Engineer: A lone glycine, set within a helix, stands out at this site on the DUF6455 domain-containing protein from Alphaproteobacteria. The binder is a nanobody.

The target sequence is MRWIDRLNERAELMGRMMETIGALNAAPHGMLAASELRLAAHRCLNCRQAEECLSWLDTHAGGADAAPDLCPNAALFADWKTRL

The starting nanobody is QVQLVESGGGSVQAGGSLRLSCAASGYTALIANMAWFRQAPGKGDERVAVIRLIFDATNYADSVKGRFTISQDNAKNTVYLQMNSLKPEDTALYYCASLSLGNPADDYDNWGQGTQVTVSS

The two are predicted to dock like this:
């Protein structure tokens, strides 16, 4: 997979995860995103479980209360949701 | 809804420089990528530069590599296109687009109206 395709895939997966768990509206504001959103993106880029992530998202299309343990951002997204 | 407004276009002699700005407003926390496109008379649209905001990674069309630089200003919700060593063939309407977080690649969902760049011989 080319590096550019990996970036595209990981941005899509991260957005789907945030939407699925109800964290999308809890993300830090700003177009260029607070440092936490960039941290989340880099964790997702470096994640070795993209296939498992996609599988989980496909089986939870109706939503979930929290990200699965396989997600490197699970704690961060949970923390964001407490700020709502 | 994200709104995109371009500025900085104008006329310049060949070899000159211009800096374009694309200011984003609205739900900007949801933007994953910003891109500059151009449309020259008699030609199709060309994506000249992309910045992947959440990864701080850039890509360029071969026609502009080494001459154009895309950058971001976190505090201003603004993306810039620095255009150096301009050529008459760079004459086009330049417009920006954004890709929402979670969208498939190249499925840009917000578009600016554009700013004209004219490069004279």

How do they meet?

Analyst: Structures and outcomes here are all computed, so any statement about binding is a prediction from a modeled interface. Numbering is sequential along each chain, with no antibody scheme.

That glycine is the target's Gly15, and the binder's Leu101 in CDR3 rests against it and nearby Ala11, Met14 and Met18. In CDR2, Arg52 lies against target Ile4 and Leu7 and hydrogen-bonds to Asn8. Binder Ile54 meets target Ala11 and Ala41, while binder Phe55 meets Leu7, Ala41 and Leu45. Binder Leu30 and Ala105 touch target Leu24 and Asn8, respectively. Each variant is compared with the baseline, the best design so far.

Engineer: What does G102Y do in CDR3?

Analyst: It scores below the baseline. Binder Gly102 only grazes target Ala11, Glu12, Gly15 and Arg16, and with tyrosine there is no reliable binding arrangement to inspect. The loop may pass too close to the helix to fit a ring.

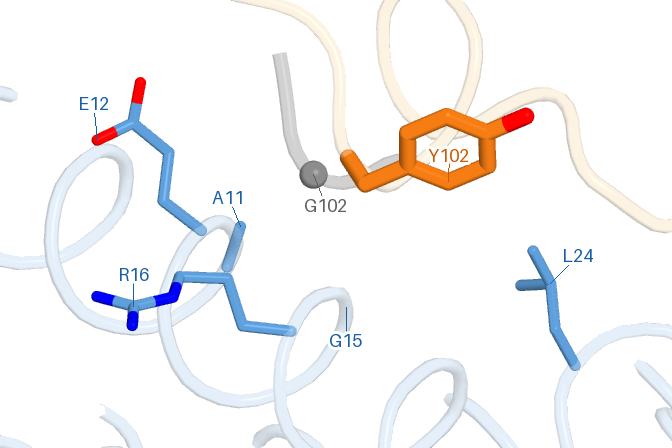
G102Y, with the old residue in gray, the new side chain in orange, and target Ala11, Glu12, Gly15, Arg16 and Leu24 in blue. Dashes in these pictures mark polar contacts in a single prediction; the discussion ignores those that don't recur across predictions.

Engineer: And I54V, in CDR2?

Analyst: This mutation is expected to reduce affinity. Isoleucine reaches target Ala11 and Ala41, whereas the valine variant cannot be placed with confidence. Valine is a carbon shorter, so it may fall short of that nonpolar surface.

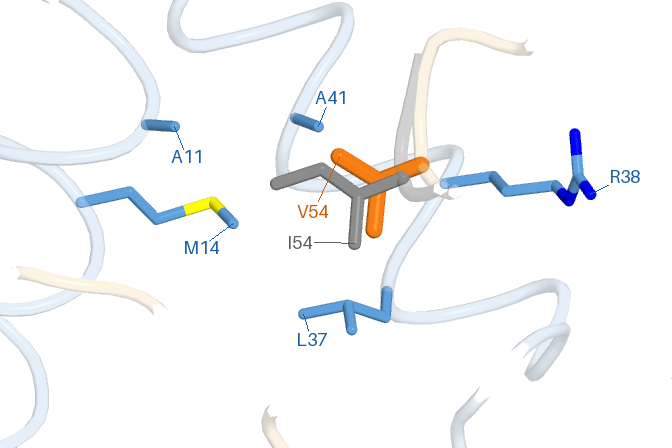
I54V beside target Ala11, Met14, Leu37, Arg38 and Ala41.

Engineer: How about G102Q?

Analyst: It scores below the baseline, and Gly102 stays. The glycine's light touch on the target helix gives way to an uncertain complex. Glutamine is flexible and polar, which suggests that the difficulty extends beyond aromatic rings.

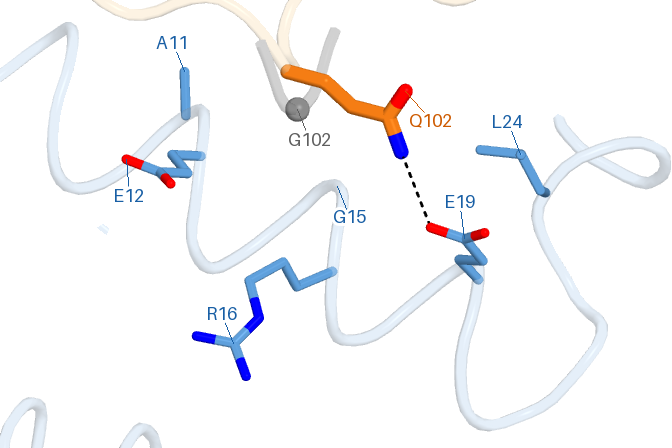
G102Q near target Glu12, Gly15, Arg16 and Glu19.

Engineer: What happens with I31N, in CDR1?

Analyst: It is expected to enhance affinity and becomes the baseline. Neither isoleucine nor asparagine keeps a steady hold on the target, and binder Arg52 loses its contact with target Ile4, so the contacts do not explain the gain. A polar side chain may simply suit an unburied position.

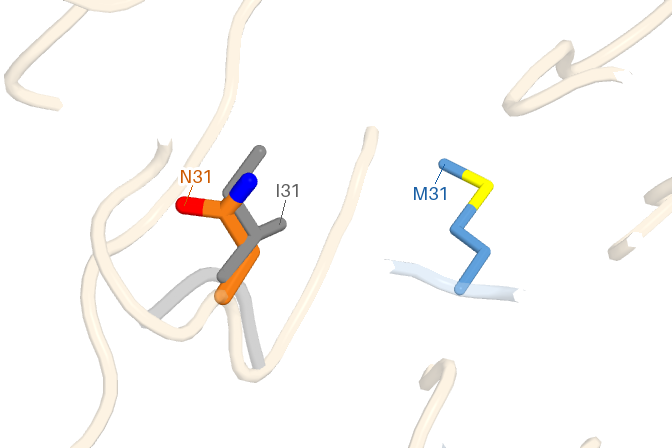
I31N with target Met31.

Engineer: On that background, what does I54L do?

Analyst: It scores far above the baseline and is carried forward. Here isoleucine touches target Ala11, Leu37 and Ala41. Leucine keeps Leu37 and Ala41 but gives up Ala11, while binder Arg52 regains target Ile4.

The two side chains are isomers, so shape is the likely explanation. Isoleucine and valine both branch right next to the backbone. Leucine branches a carbon farther out, which may seat it better against this helix.

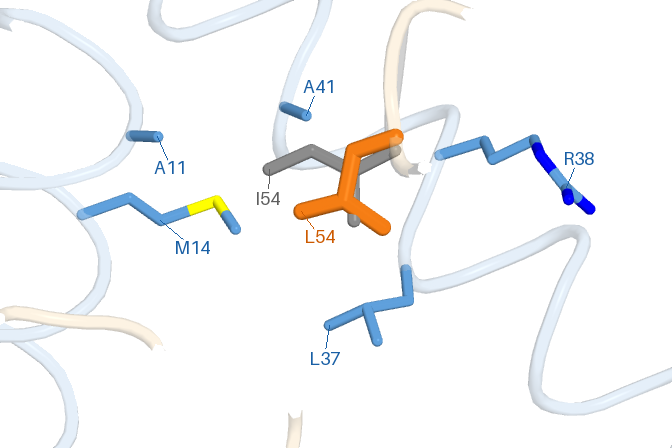
I54L among target Ala11, Met14, Leu37, Arg38 and Ala41.

Engineer: What about R52L, in the same loop?

Analyst: The mutation is expected to enhance affinity, so it joins I31N and I54L in the baseline. Arginine lies against target Ile4 and Leu7 and hydrogen-bonds to Asn8. Leucine keeps the nonpolar contacts and drops the bond. Presumably it covers those greasy side chains without the cost of partly burying a charge and immobilizing a long chain.

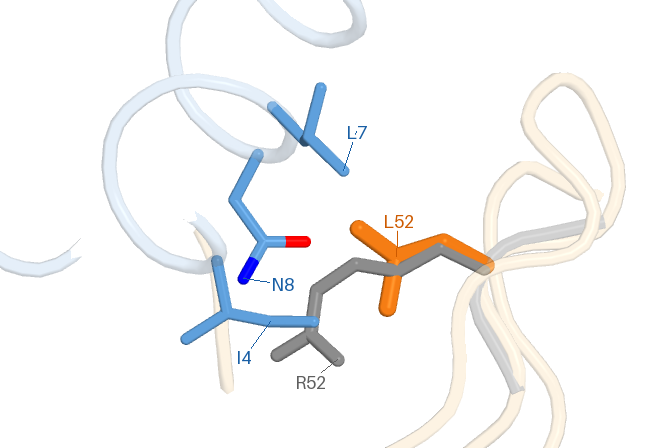
R52L beside target Ile4, Leu7 and Asn8.

Engineer: In CDR3, how does P104S fare?

Analyst: It scores below the baseline. Proline rests against target Glu12, and serine replaces that contact with a hydrogen bond to the same residue. Such a bond may gain little where water competes for it, while losing the proline ring probably loosens the loop.

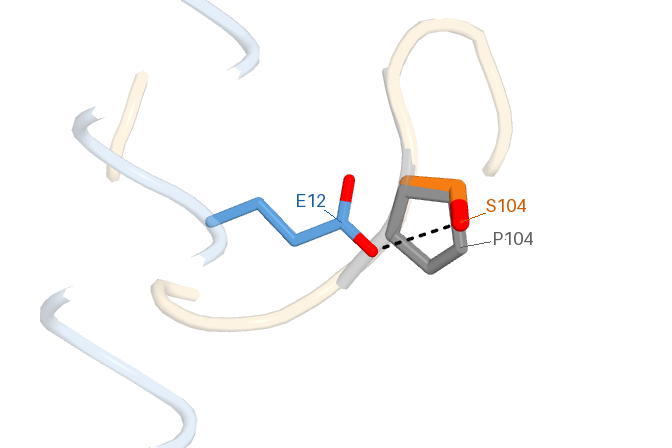
P104S next to target Glu12.

Engineer: And its neighbor, with A105V?

Analyst: That is expected to reduce affinity. Valine keeps alanine's contact with target Asn8 and adds a backbone hydrogen bond to Glu12, but binder Pro104 loses its contact with that glutamate. The branched side chain may nudge the loop into a poorer fit.

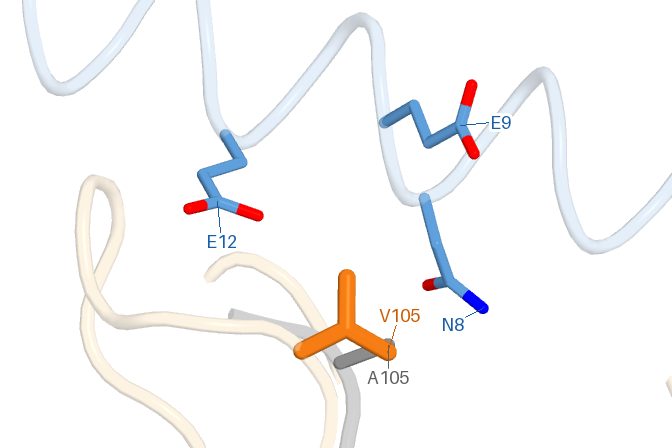
A105V near target Asn8, Glu9 and Glu12.

Engineer: What does D106H do?

Analyst: It scores far below the baseline. Neither aspartate nor histidine has a steady target contact, so the interface offers no direct explanation. The aspartate might support the shape of CDR3 or contribute a useful charge.

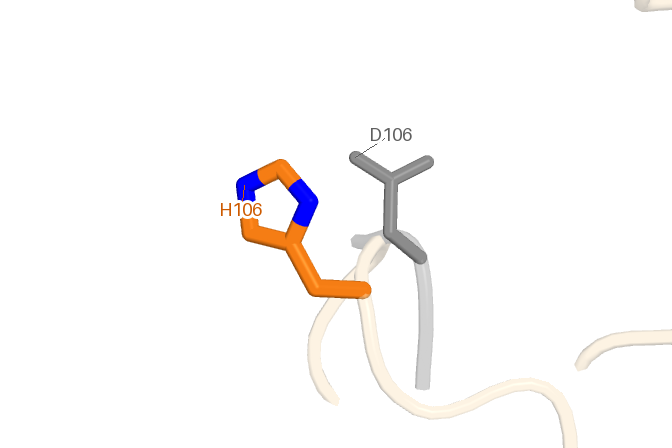
D106H, with no target residue close enough to be drawn.

Engineer: How does F55Q in CDR2 compare?

Analyst: It is expected to reduce affinity sharply. In the baseline, the phenylalanine ring spans target Leu7, Ala41, His42 and Leu45. Glutamine retains only Leu7, adding a hydrogen bond to its backbone. Binder Pro104 and Ala105 also lose their contacts with target Glu12 and Asn8. A polar amide seems a poor substitute for a broad hydrophobic face.

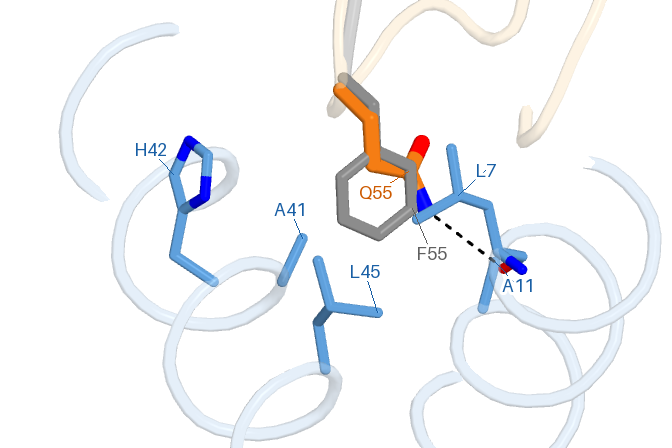
F55Q among target Leu7, Ala11, Ala41, His42 and Leu45.

Engineer: What about N103G, in CDR3?

Analyst: The variant scores below the baseline. Asparagine and glycine both just brush target Glu12. Binder Leu30 picks up target His29, while binder Pro104 loses Glu12. Since the local contact hardly changes, the asparagine may matter mainly for loop shape.

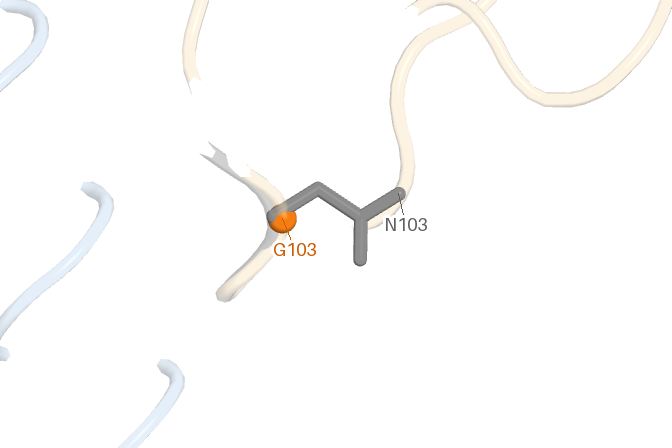
N103G, with no target residue near enough to appear.

Engineer: And F55R?

Analyst: A large reduction in affinity is expected. The ring's contacts with target Leu7, Ala41, His42 and Leu45 give way to a complex too uncertain to read. Arginine has length, but its charged tip probably suits this largely nonpolar patch badly.

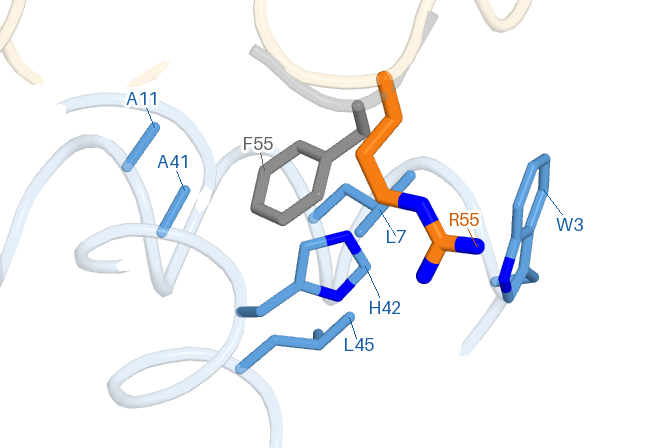
F55R near target Trp3, Leu7, Ala41, His42 and Leu45.

Engineer: Where does N103S land?

Analyst: It scores below the baseline. Serine skims target Glu12 as asparagine does, and binder Pro104 again loses that residue. Being small and polar is apparently not enough, which fits a structural role for Asn103.

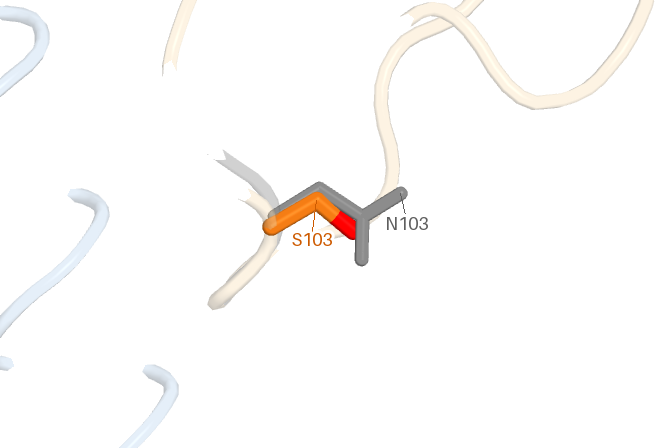
N103S, with no target residue within drawing range.

Engineer: What does F55M do?

Analyst: It scores far below the baseline. Methionine keeps target Leu7 and Ala41 but misses His42 and Leu45, and binder Pro104 and Ala105 lose their target contacts. Methionine is hydrophobic too, so the ring's breadth and rigidity seem to matter as well. Phe55 stays.

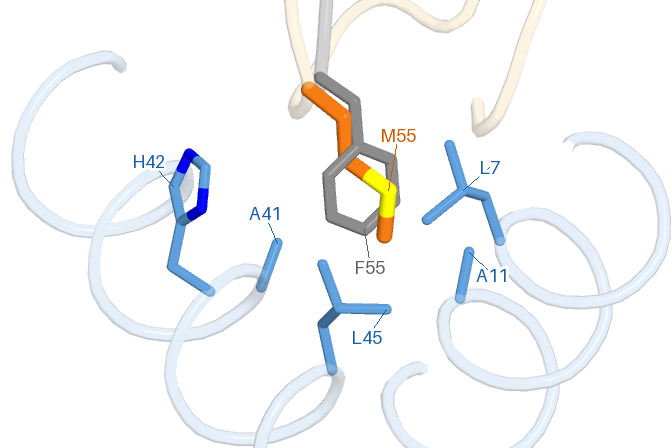
F55M among target Leu7, Ala41, His42 and Leu45.

Engineer: How does G102N fare?

Analyst: It is expected to reduce affinity greatly. Where glycine only grazes the helix, asparagine presses against target Gly15 and Leu24 and hydrogen-bonds to Glu19. Binder Pro104 loses target Glu12, however. The new contacts may come at the price of displacing or straining the loop.

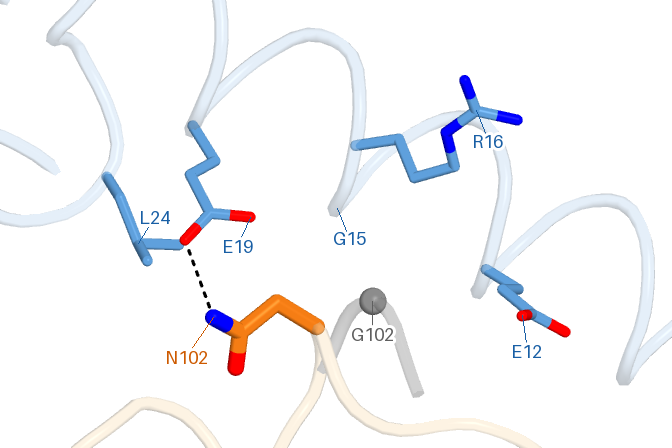
G102N beside target Gly15, Glu19 and Leu24.

Engineer: And G102S?

Analyst: That scores far below the baseline. Serine makes only faint contact with target Gly15, Glu19 and Leu24. Binder Leu30 gains target His29, and binder Pro104 loses Glu12. With even a small side chain disfavored, the loop may need either the clearance or the backbone angles that glycine allows.

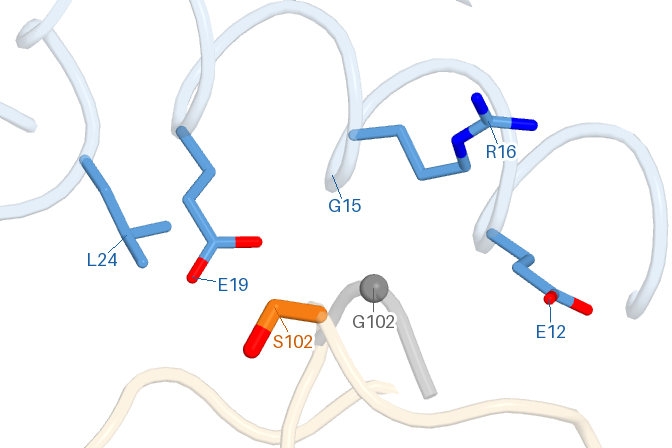
G102S near target Glu12, Gly15, Glu19 and Leu24.

Engineer: What happens with T58F, in CDR2?

Analyst: It is expected to reduce affinity. Threonine lightly touches target Ile4, while phenylalanine finds no steady partner, so the ring probably adds bulk without being buried. Binder Pro104 loses target Glu12 here too. That contact vanishes in so many different variants that it may just be fragile, and its loss need not be the cause.

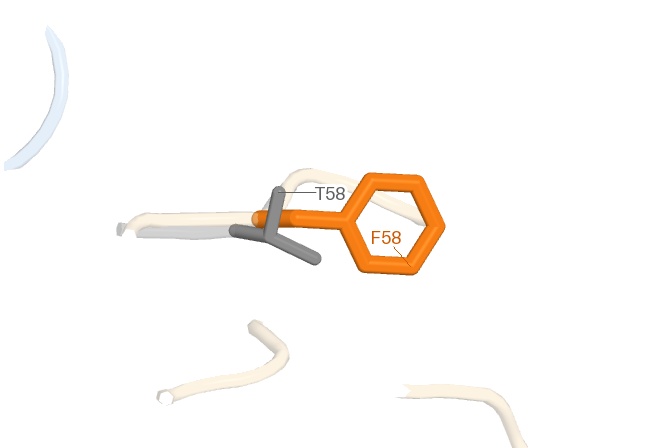
T58F, with no target residue close enough to be shown.

Engineer: How about G102W?

Analyst: It scores far below the baseline. In place of glycine's glancing contact with the target helix, tryptophan leaves no dependable placement of the binder. That is consistent with a position that tolerates side chains poorly, whatever their size.

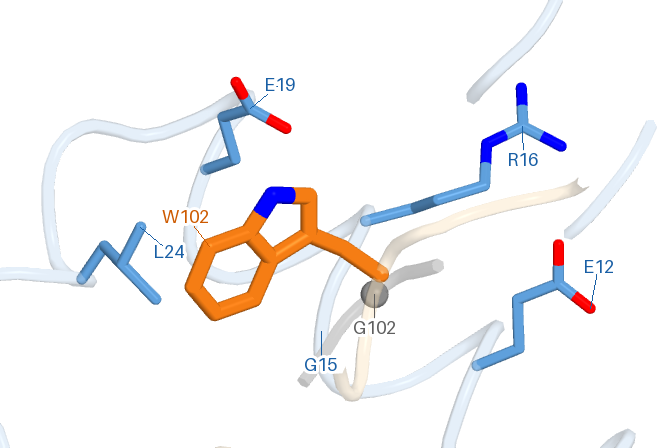
G102W near target Glu12, Gly15, Arg16, Glu19 and Leu24.

Engineer: Which design is best overall?

Analyst: The one carrying I31N, R52L and I54L, which scores far above the start and has a confidently predicted interface.

Its sequence is QVQLVESGGGSVQAGGSLRLSCAASGYTALNANMAWFRQAPGKGDERVAVILLLFDATNYADSVKGRFTISQDNAKNTVYLQMNSLKPEDTALYYCASLSLGNPADDYDNWGQGTQVTVSS

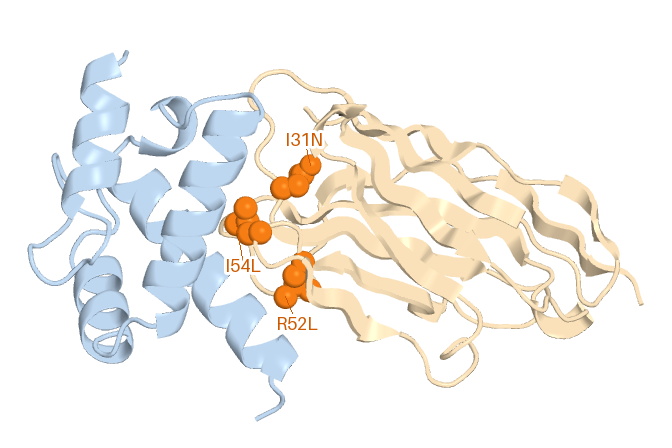
The final complex, with the target in pale blue, the binder in pale orange, and the side chains that differ from the start as orange spheres.

Engineer: So what does this target want from a binder?

Analyst: The predictions favor well-fitted hydrophobic side chains against its helices. In CDR2, that means Leu52 on target Ile4 and Leu7, Leu54 on Leu37 and Ala41, and the aromatic Phe55 across Leu7, Ala41, His42 and Leu45. In CDR3, Leu101 covers target Ala11, Met14, Gly15 and Met18, though no variant tests it.

Other untested positions round out the modeled interface. Binder Asn33 hydrogen-bonds to target Asn8, a backbone hydrogen bond links binder Leu53 with target Arg38, and binder Thr28 and Asn59 touch target His29 and Ile4, respectively.

The predictions also favor polar Asn31 over isoleucine, and keeping Gly102, Asn103, Pro104, Ala105 and Asp106, even where these hardly meet the target. They argue against a side chain at binder position 102, branching next to the backbone at 54, a polar, charged or flexible replacement for the ring at 55, and aromatic bulk at 58. New hydrogen bonds are a poor guide here: every variant that gains one scores below its baseline, while R52L gives one up and is expected to enhance affinity.